Side-chain changes in a minibinder against a Photobacterium protein

The target is the KANL3/Tex30 alpha/beta hydrolase-like domain-containing protein from Photobacterium.

Target sequence: MNILAIPGKMPATEAWLKQIIDNLDWNDQTVTLHKFSAWDNNQEFDIKTEIEHLPNGHYDTLITKSIGTLIALRAQPNITWDRLIFIGVALSLYDDDDRKKLSALTQTTTPTLVIQETSDPFGSFNEINTLLGNSDNVTCIEVAGEHHQYKDTHQIAQIIKNWEQ

Starting minibinder: MEFESPLGRVVVRELRRDVLVARLPSGRLVKVHKNPRLDYEKHGKAIYRFGNVVLVVDENGKAMVFLEREVSEEELRRALRSIVLAFESI

A model of the two together, with the target as the first chain:
Amino acid sequence: MNILAIPGKMPATEAWLKQIIDNLDWNDQTVTLHKFSAWDNNQEFDIKTEIEHLPNGHYDTLITKSIGTLIALRAQPNITWDRLIFIGVALSLYDDDDRKKLSALTQTTTPTLVIQETSDPFGSFNEINTLLGNSDNVTCIEVAGEHHQYKDTHQIAQIIKNWEQ
Amino acid sequence: MEFESPLGRVVVRELRRDVLVARLPSGRLVKVHKNPRLDYEKHGKAIYRFGNVVLVVDENGKAMVFLEREVSEEELRRALRSIVLAFESI
Repeated sequence: MNILAIPGKMPATEAWLKQIIDNLDWNDQTVTLHKFSAWDNNQEFDIKTEIEHLPNGHYDTLITKSIGTLIALRAQPNITWDRLIFIGVALSLYDDDDRKKLSALTQTTTPTLVIQETSDPFGSFNEINTLLGNSDNVTCIEVAGEHHQYKDTHQIAQIIKNWEQ
Repeated sequence: MEFESPLGRVVVRELRRDVLVARLPSGRLVKVHKNPRLDYEKHGKAIYRFGNVVLVVDENGKAMVFLEREVSEEELRRALRSIVLAFESI
């Protein structure tokens, strides 16, 4: 089984996402923790360029953070998945077409988990739950927070484990 | 001005009359545009408001700060503390 993990724009989100993955029971999985090309040479982050560098293909699970949620939605159909995990949807960065892609997740049978802070400045839990929460396949889980950090990696991992059951 | 945030020290200096530069704890530089007549919507979406201090982020997640009117040093300090947390996590 293949897993793709897409962090946020900032390199610190790579270590953060690795902590979550290390607390999951994915030892028998091939996990690719993606590194954005902009990190290699301290280059300007450009979403179009970073989408071109994603490892195209089909994944059993896609797990993403912040701007990585937007990248995943825009990378379709070159990246496909059987299960989706979004942590900290950066809704404020979404244009109208991006919001349509996000909402379209509710029209599929793909199991989808969204973990969002109550007062996330890029998109509150209430905003996300209003868009996605009235569907059979999308589970929206609220966590305490207001700074887009999602610091409690053990809590995040436990939410994912519970959802996987 | 210099102050502590939850993630470390922030240093703000004047680059020119209408522009400050904030050096964030990560070492990143963010311009603070003091001219309220600037149309920040051409630079990105306004995604965080702390009084008259507006965080604007472009389509690539690049951050800029705009002042919609004159703010006190204290108001700017409080806004930048909150912005540091959010900006360093996108």

All structures and effects on binding described here are computed predictions, not laboratory measurements.

Problem: If E4→Y and L85→E are made together in the starting binder, are they worth keeping?

Solution: No, predicted binding declines. E4, on the binder's first strand, has no lasting contact with the target, while L85, on its helix, rests against target H147 and Q149. The variant cannot be placed reliably on the target. Putting a charge where leucine packs is the likelier cause, but the two changes are not separated.

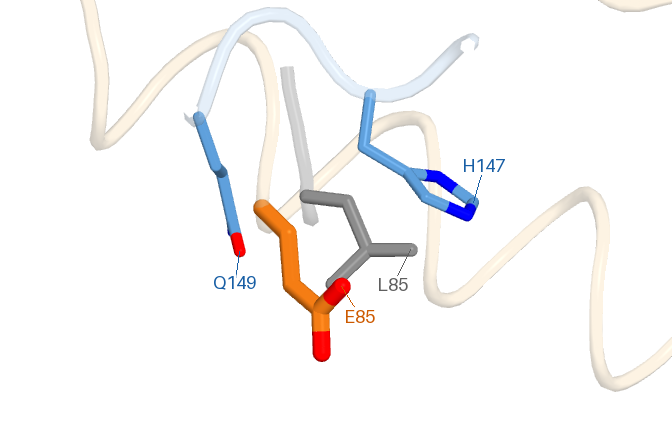
L85→E beside target H147 and Q149, with the old side chain in gray, the new one in orange and target residues in blue. Dashes in these pictures mark polar contacts in a single prediction; the text follows the consensus of the predictions, so the two can differ.

Problem: Is A86→E a gain-of-affinity substitution in the starting design?

Solution: No, predicted affinity falls sharply. A86, on the binder's helix, lies against target F122, and with glutamate there no dependable bound arrangement emerges. A carboxylate probably pays heavily for giving up water beside an aromatic ring.

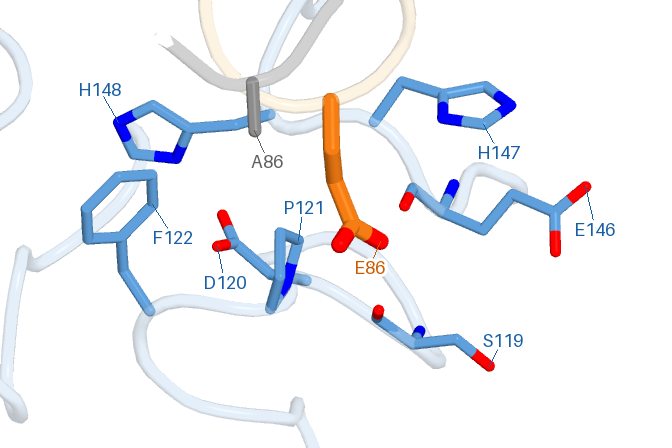
A86→E, overlaid on the earlier design's pose, near target P121, F122, E146 and H147.

Problem: Is binding increased, decreased or unchanged when the binder carries I47→V and L85→E?

Solution: Decreased, in the prediction. Binder I47, on the fifth strand, touches target S92 and F122, and valine shortens its reach. The variant's position on the target is uncertain. Both variants containing L85→E lose ground, which casts suspicion on the glutamate without clearing the valine.

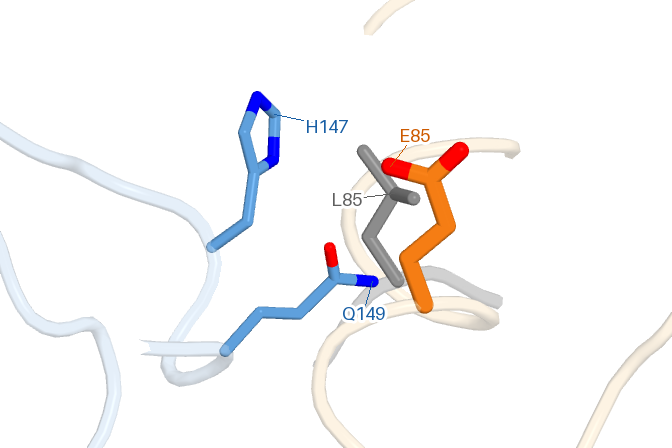
L85→E in this paired variant, with target H147 and Q149.

Problem: What happens to binding in the L85→Y variant?

Solution: It is expected to go down. Tyrosine is the only change, and it leaves no convincing complex to inspect. The surface formed by target H147 and Q149 may suit leucine's moderate size and nonpolar character better than a long ring with a polar tip.

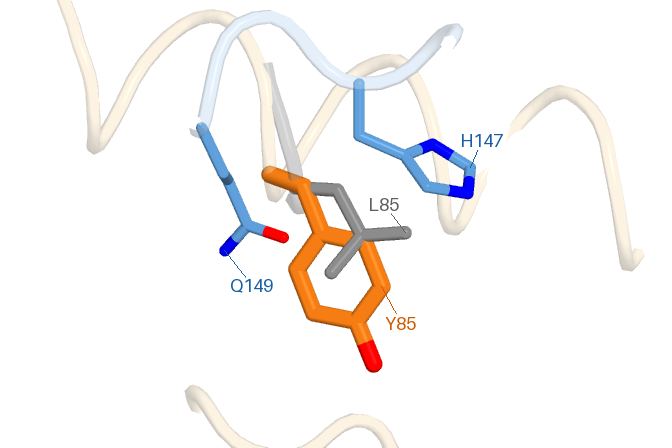
L85→Y next to target H147 and Q149.

Problem: A colleague thinks the K62→V variant binds more poorly than the best design so far. Do you agree?

Solution: Yes, the prediction supports your colleague. K62, on the binder's seventh strand, has no consistent target partner, and the valine variant finds no reliable placement. The contacts do not explain this loss. The starting design remains the best so far.

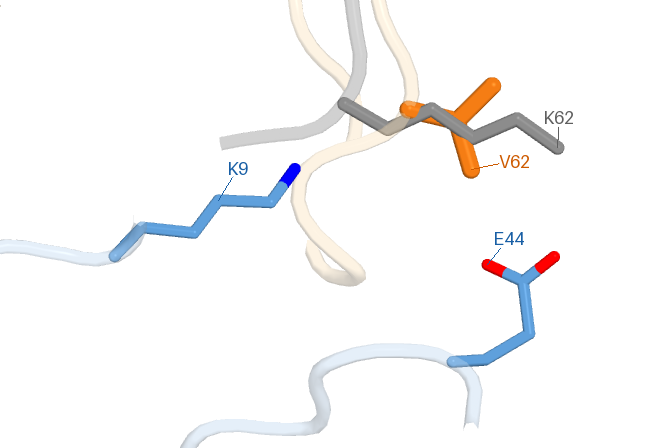
K62→V, overlaid on the earlier design's pose, with target K9 and E44.

Problem: What's the binding verdict on Y48→R?

Solution: Favorable: predicted binding is much stronger, and the change is carried forward. Y48, on the binder's fifth strand, leans on target P121. Arginine preserves that contact and adds hydrogen bonds to the backbone of target S119 and E146. Its long stem can pack while its tip donates to carbonyl oxygens, which plausibly explains the gain.

The surrounding interface adjusts too. Binder R28 meets target M10 and binder V57 meets target F122. Binder A86 trades F122 for a backbone hydrogen bond with target H147, while binder I90 loses its bonds to target S66 and I67.

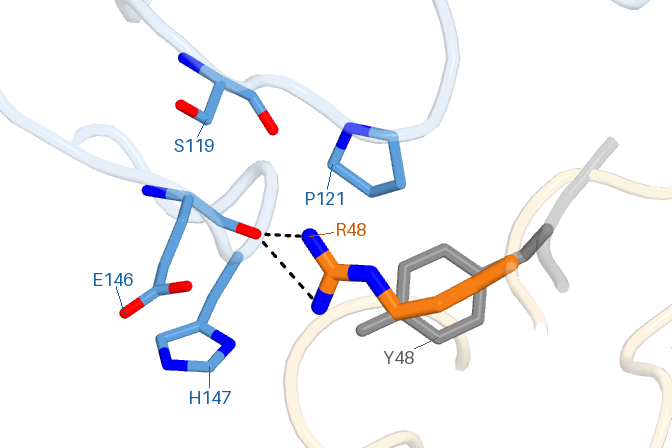
Y48→R among target S119, P121, E146 and H147.

Problem: If E59→S is added to the design carrying R48, is it worth keeping?

Solution: No, modelled binding declines. In this binder loop, glutamate and serine both merely graze target I47. Elsewhere, binder K45 gains a hydrogen bond to the backbone of target Y94, and binder A86 loses its bond with target H147. The local contacts offer no clear cause.

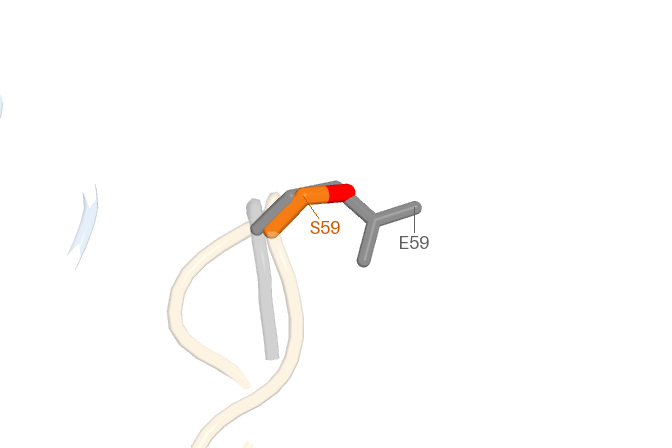
E59→S, with no target residue close enough to be drawn.

Problem: Does V57→W bring a gain in affinity?

Solution: No, it reduces predicted affinity. V57, on the binder's sixth strand, fits against target L93 and F122, whereas tryptophan retains only F122. New contacts appear, including a salt bridge from binder K45 to target D95, but binder I47 loses target F122 and R48 loses its bond to target E146. The large ring seems to displace useful neighbors.

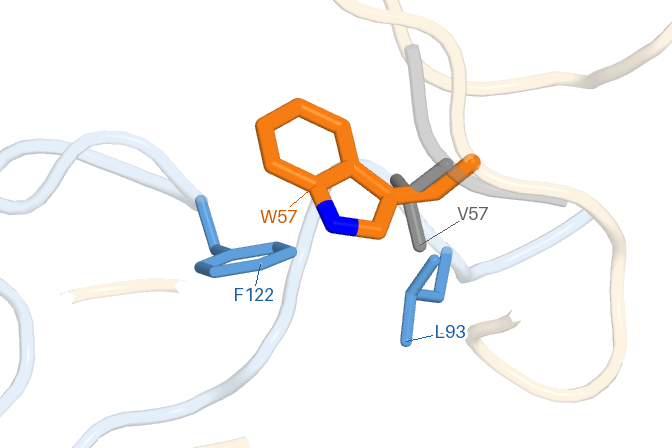
V57→W with target L93 and F122.

Problem: How would you classify binding after K45→L: increased, decreased or unchanged?

Solution: Greatly decreased, by the computation. K45, on the binder's fifth strand, only brushes target S92, yet the leucine variant has no trustworthy bound position. Lysine reaches polar partners on the target in other variants, as leucine's side chain cannot, but its faint contact here does not account for so large a loss.

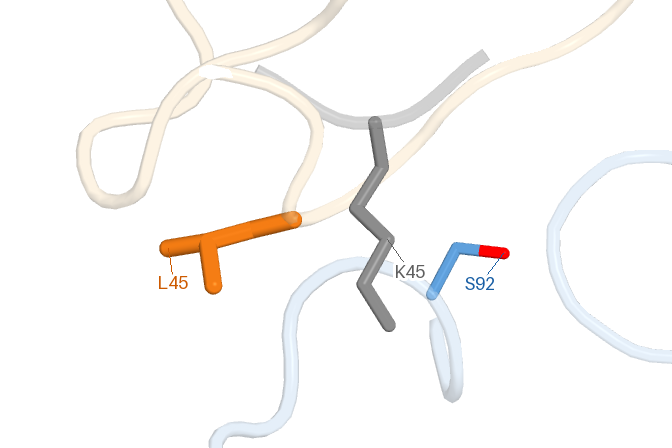
K45→L beside target S92.

Problem: What becomes of binding with I90→Y?

Solution: It is predicted to drop steeply. I90, the binder's last residue, pairs its backbone with those of target K9 and M10 and nestles against both, as well as target F122. With tyrosine, the complex is no longer well defined. The ring may be too large to fit while those backbone bonds hold.

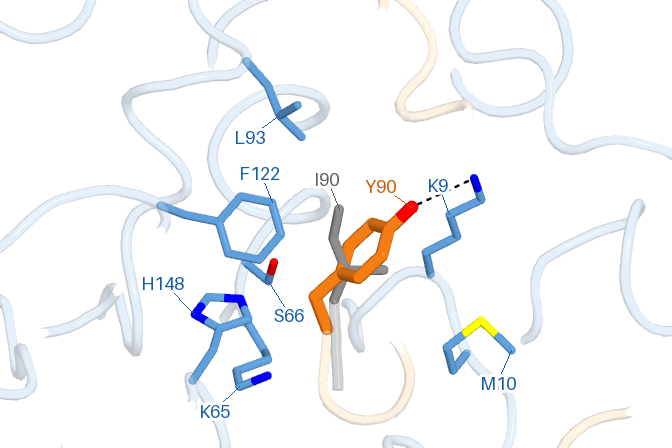
I90→Y amid target K9, M10, K65, S66, L93, F122 and H148.

Problem: Your colleague expects R28→E to bind more poorly than the best design so far. Is that so?

Solution: No, it is predicted to bind more strongly, and E28 is kept alongside R48. Arginine, on the binder's fourth strand, lies against target M10; glutamate instead forms a salt bridge with target K9. Swapping a like charge for an opposite one near that lysine is the probable benefit. Binder K62 also gains a salt bridge with target E44, K45 settles against target S92, and I90 recovers its bond to target S66.

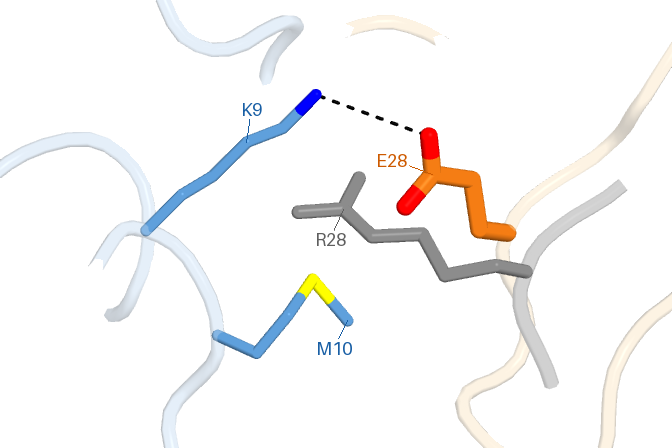
R28→E near target K9 and M10.

Problem: What's the verdict on G61→L in the design carrying E28 and R48?

Solution: Unfavorable: weaker predicted binding. G61, on the binder's seventh strand, hydrogen-bonds through its backbone to target K9. Leucine instead presses against target K9, F45, I47 and I67. Meanwhile, binder K45 loses target S92, binder I47 loses target P121, and R48 loses its bond to target E146. Added bulk here may pry open other parts of the interface.

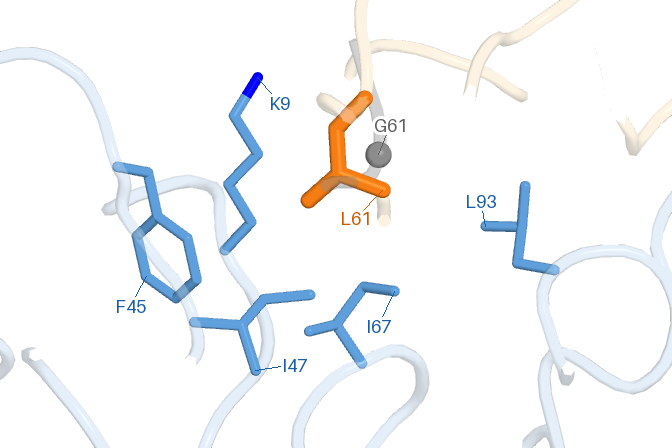
G61→L among target K9, F45, I47, I67 and L93.

Problem: Would N60→V be worth adopting for binding purposes?

Solution: Not especially; computed binding barely changes, so N60 stays. This binder loop residue hydrogen-bonds to the backbone of target I47. Valine substitutes nonpolar contact with that residue and keeps a backbone bond to target K9. Binder E28 and K62 lose their salt bridges and G61 its hydrogen bond, so the new packing may simply offset the polar losses.

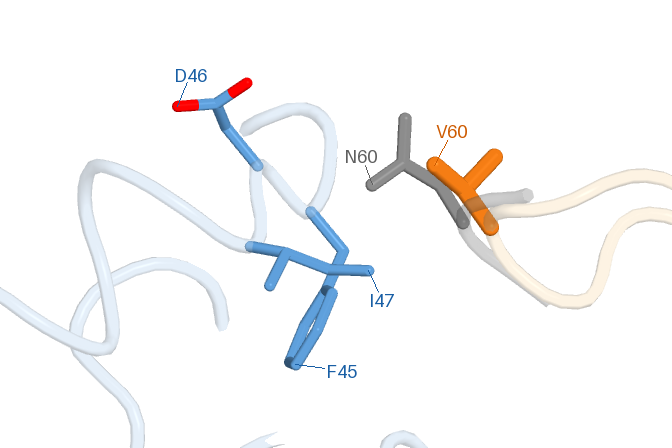
N60→V beside target F45, D46 and I47.

Problem: Is E28→F a gain-of-affinity substitution?

Solution: No, it greatly reduces predicted affinity. Phenylalanine gives up the salt bridge to target K9 and lies against target M10, which binder F87 and I90 now touch too. Binder I47 loses target P121. Arginine and phenylalanine both reach M10 and both trail glutamate, suggesting that negative charge matters more here than packing.

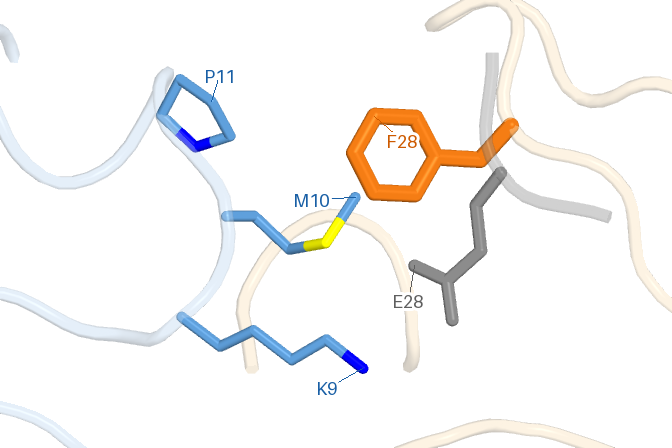
E28→F with target K9, M10 and P11.

Problem: Does A86→I leave binding increased, decreased or unchanged?

Solution: Increased, in the prediction, and I86 joins E28 and R48. Alanine touches only target F122, whereas isoleucine spans target P121, F122 and H147. Binder F87 also gains target M10, although E28 loses its salt bridge and K45 its contact with target S92. Recall glutamate at this position: the site appears to have spare room that suits a nonpolar side chain.

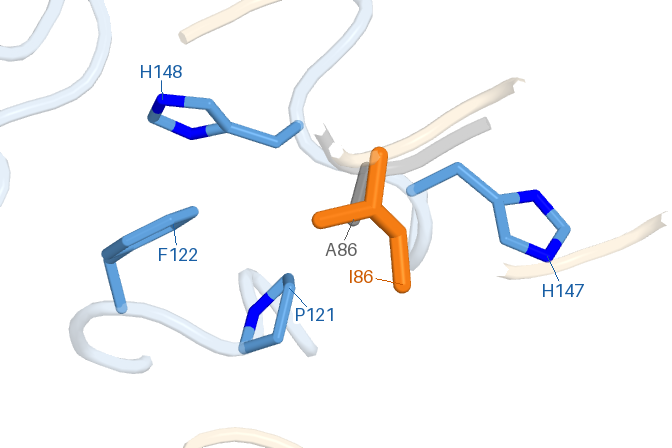
A86→I among target P121, F122, H147 and H148.

Problem: What happens to binding when L85→S and E88→V are added together?

Solution: It is expected to go down. Serine still touches target H147 but replaces leucine's packing against target Q149 with a backbone hydrogen bond. Further along the binder's helix, E88 only skims target M10, A12 and T13, while valine reaches Q149. Binder S89 stops packing against target H148 and Q149, though it gains a bond to the H148 backbone. Losing leucine again coincides with a decline, but either change could be responsible.

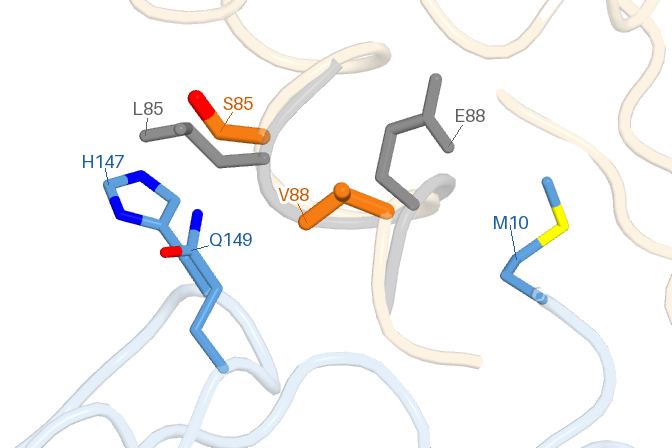
L85→S and E88→V with target M10, H147 and Q149.

Problem: Your colleague suspects that I47→M in the binder gives poorer binding than the best design so far. What is your opinion?

Solution: The prediction agrees: binding is weaker. Isoleucine sits against target P121 and F122, while methionine holds no stable contact. Binder R48 also loses its bonds to target S119 and E146, and gains elsewhere, including the restored E28 salt bridge, do not compensate. Branched, strand-favoring isoleucine may help position its neighbor in a way flexible methionine cannot.

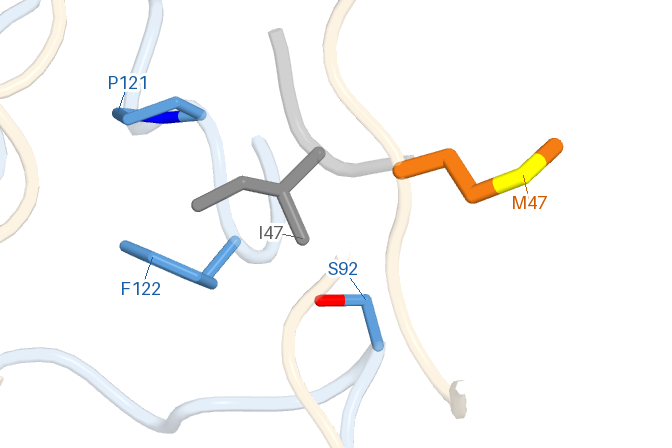
Binder I47→M near target S92, P121 and F122.

Problem: What's the binding verdict on N60→H together with F87→V?

Solution: Favorable: stronger predicted binding, and both are kept. Histidine retains the hydrogen bond to the backbone of target I47 and adds packing against target D46. On the binder's helix, F87 rests on target M10, which valine scarcely reaches. Binder E28 regains its salt bridge, and I90 exchanges its bond to target S66 for a backbone pairing with M10. Histidine's ability to both bond and pack may help, but neither change is tested alone.

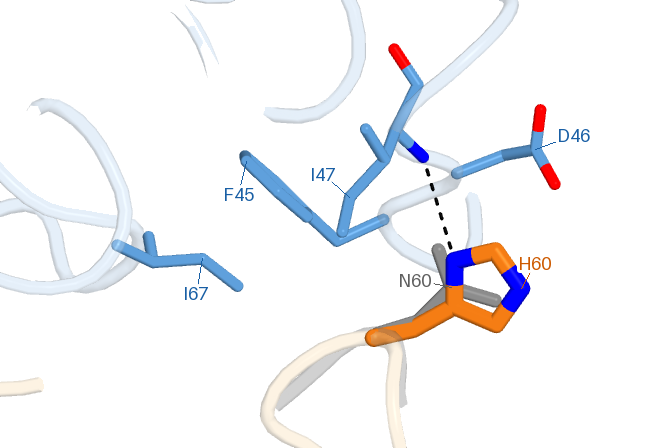
N60→H with target F45, D46, I47 and I67.

The best design overall carries R28→E, Y48→R, N60→H, A86→I and F87→V, and is predicted to bind far better than the start, with a confidently modelled interface.

Final sequence: MEFESPLGRVVVRELRRDVLVARLPSGELVKVHKNPRLDYEKHGKAIRRFGNVVLVVDEHGKAMVFLEREVSEEELRRALRSIVLIVESI

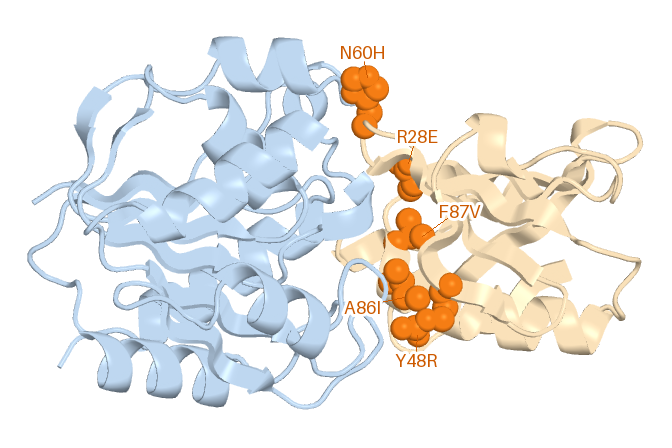
The whole final complex, with the target in pale blue, the binder in pale orange and side chains that differ from the start as orange spheres.

What, then, does this target want from a binder? The predictions favor branched nonpolar side chains around target F122, supplied by binder I47, V57, I86 and I90. Beside them, binder L85 and S89 cover the target loop from H147 to Q149.

They also favor well-matched polar partners: arginine at binder position 48, which bonds to the backbone of target S119 and E146 and ultimately forms a salt bridge with E146, and glutamate at 28, facing target K9. Glycine is preferred to leucine at 61. Histidine at 60 fits beside target D46 and I47, though its support comes only in company with V87.

The predictions argue against large rings at binder positions 28, 57, 85 and 90, glutamate at 86 and probably 85, and methionine at 47. They also favor retaining binder K45, E59 and K62, for reasons the contacts leave unclear. Extra bulk appears to help where it fills available room, and to cost where it disturbs the contacts of binder I47 and R48.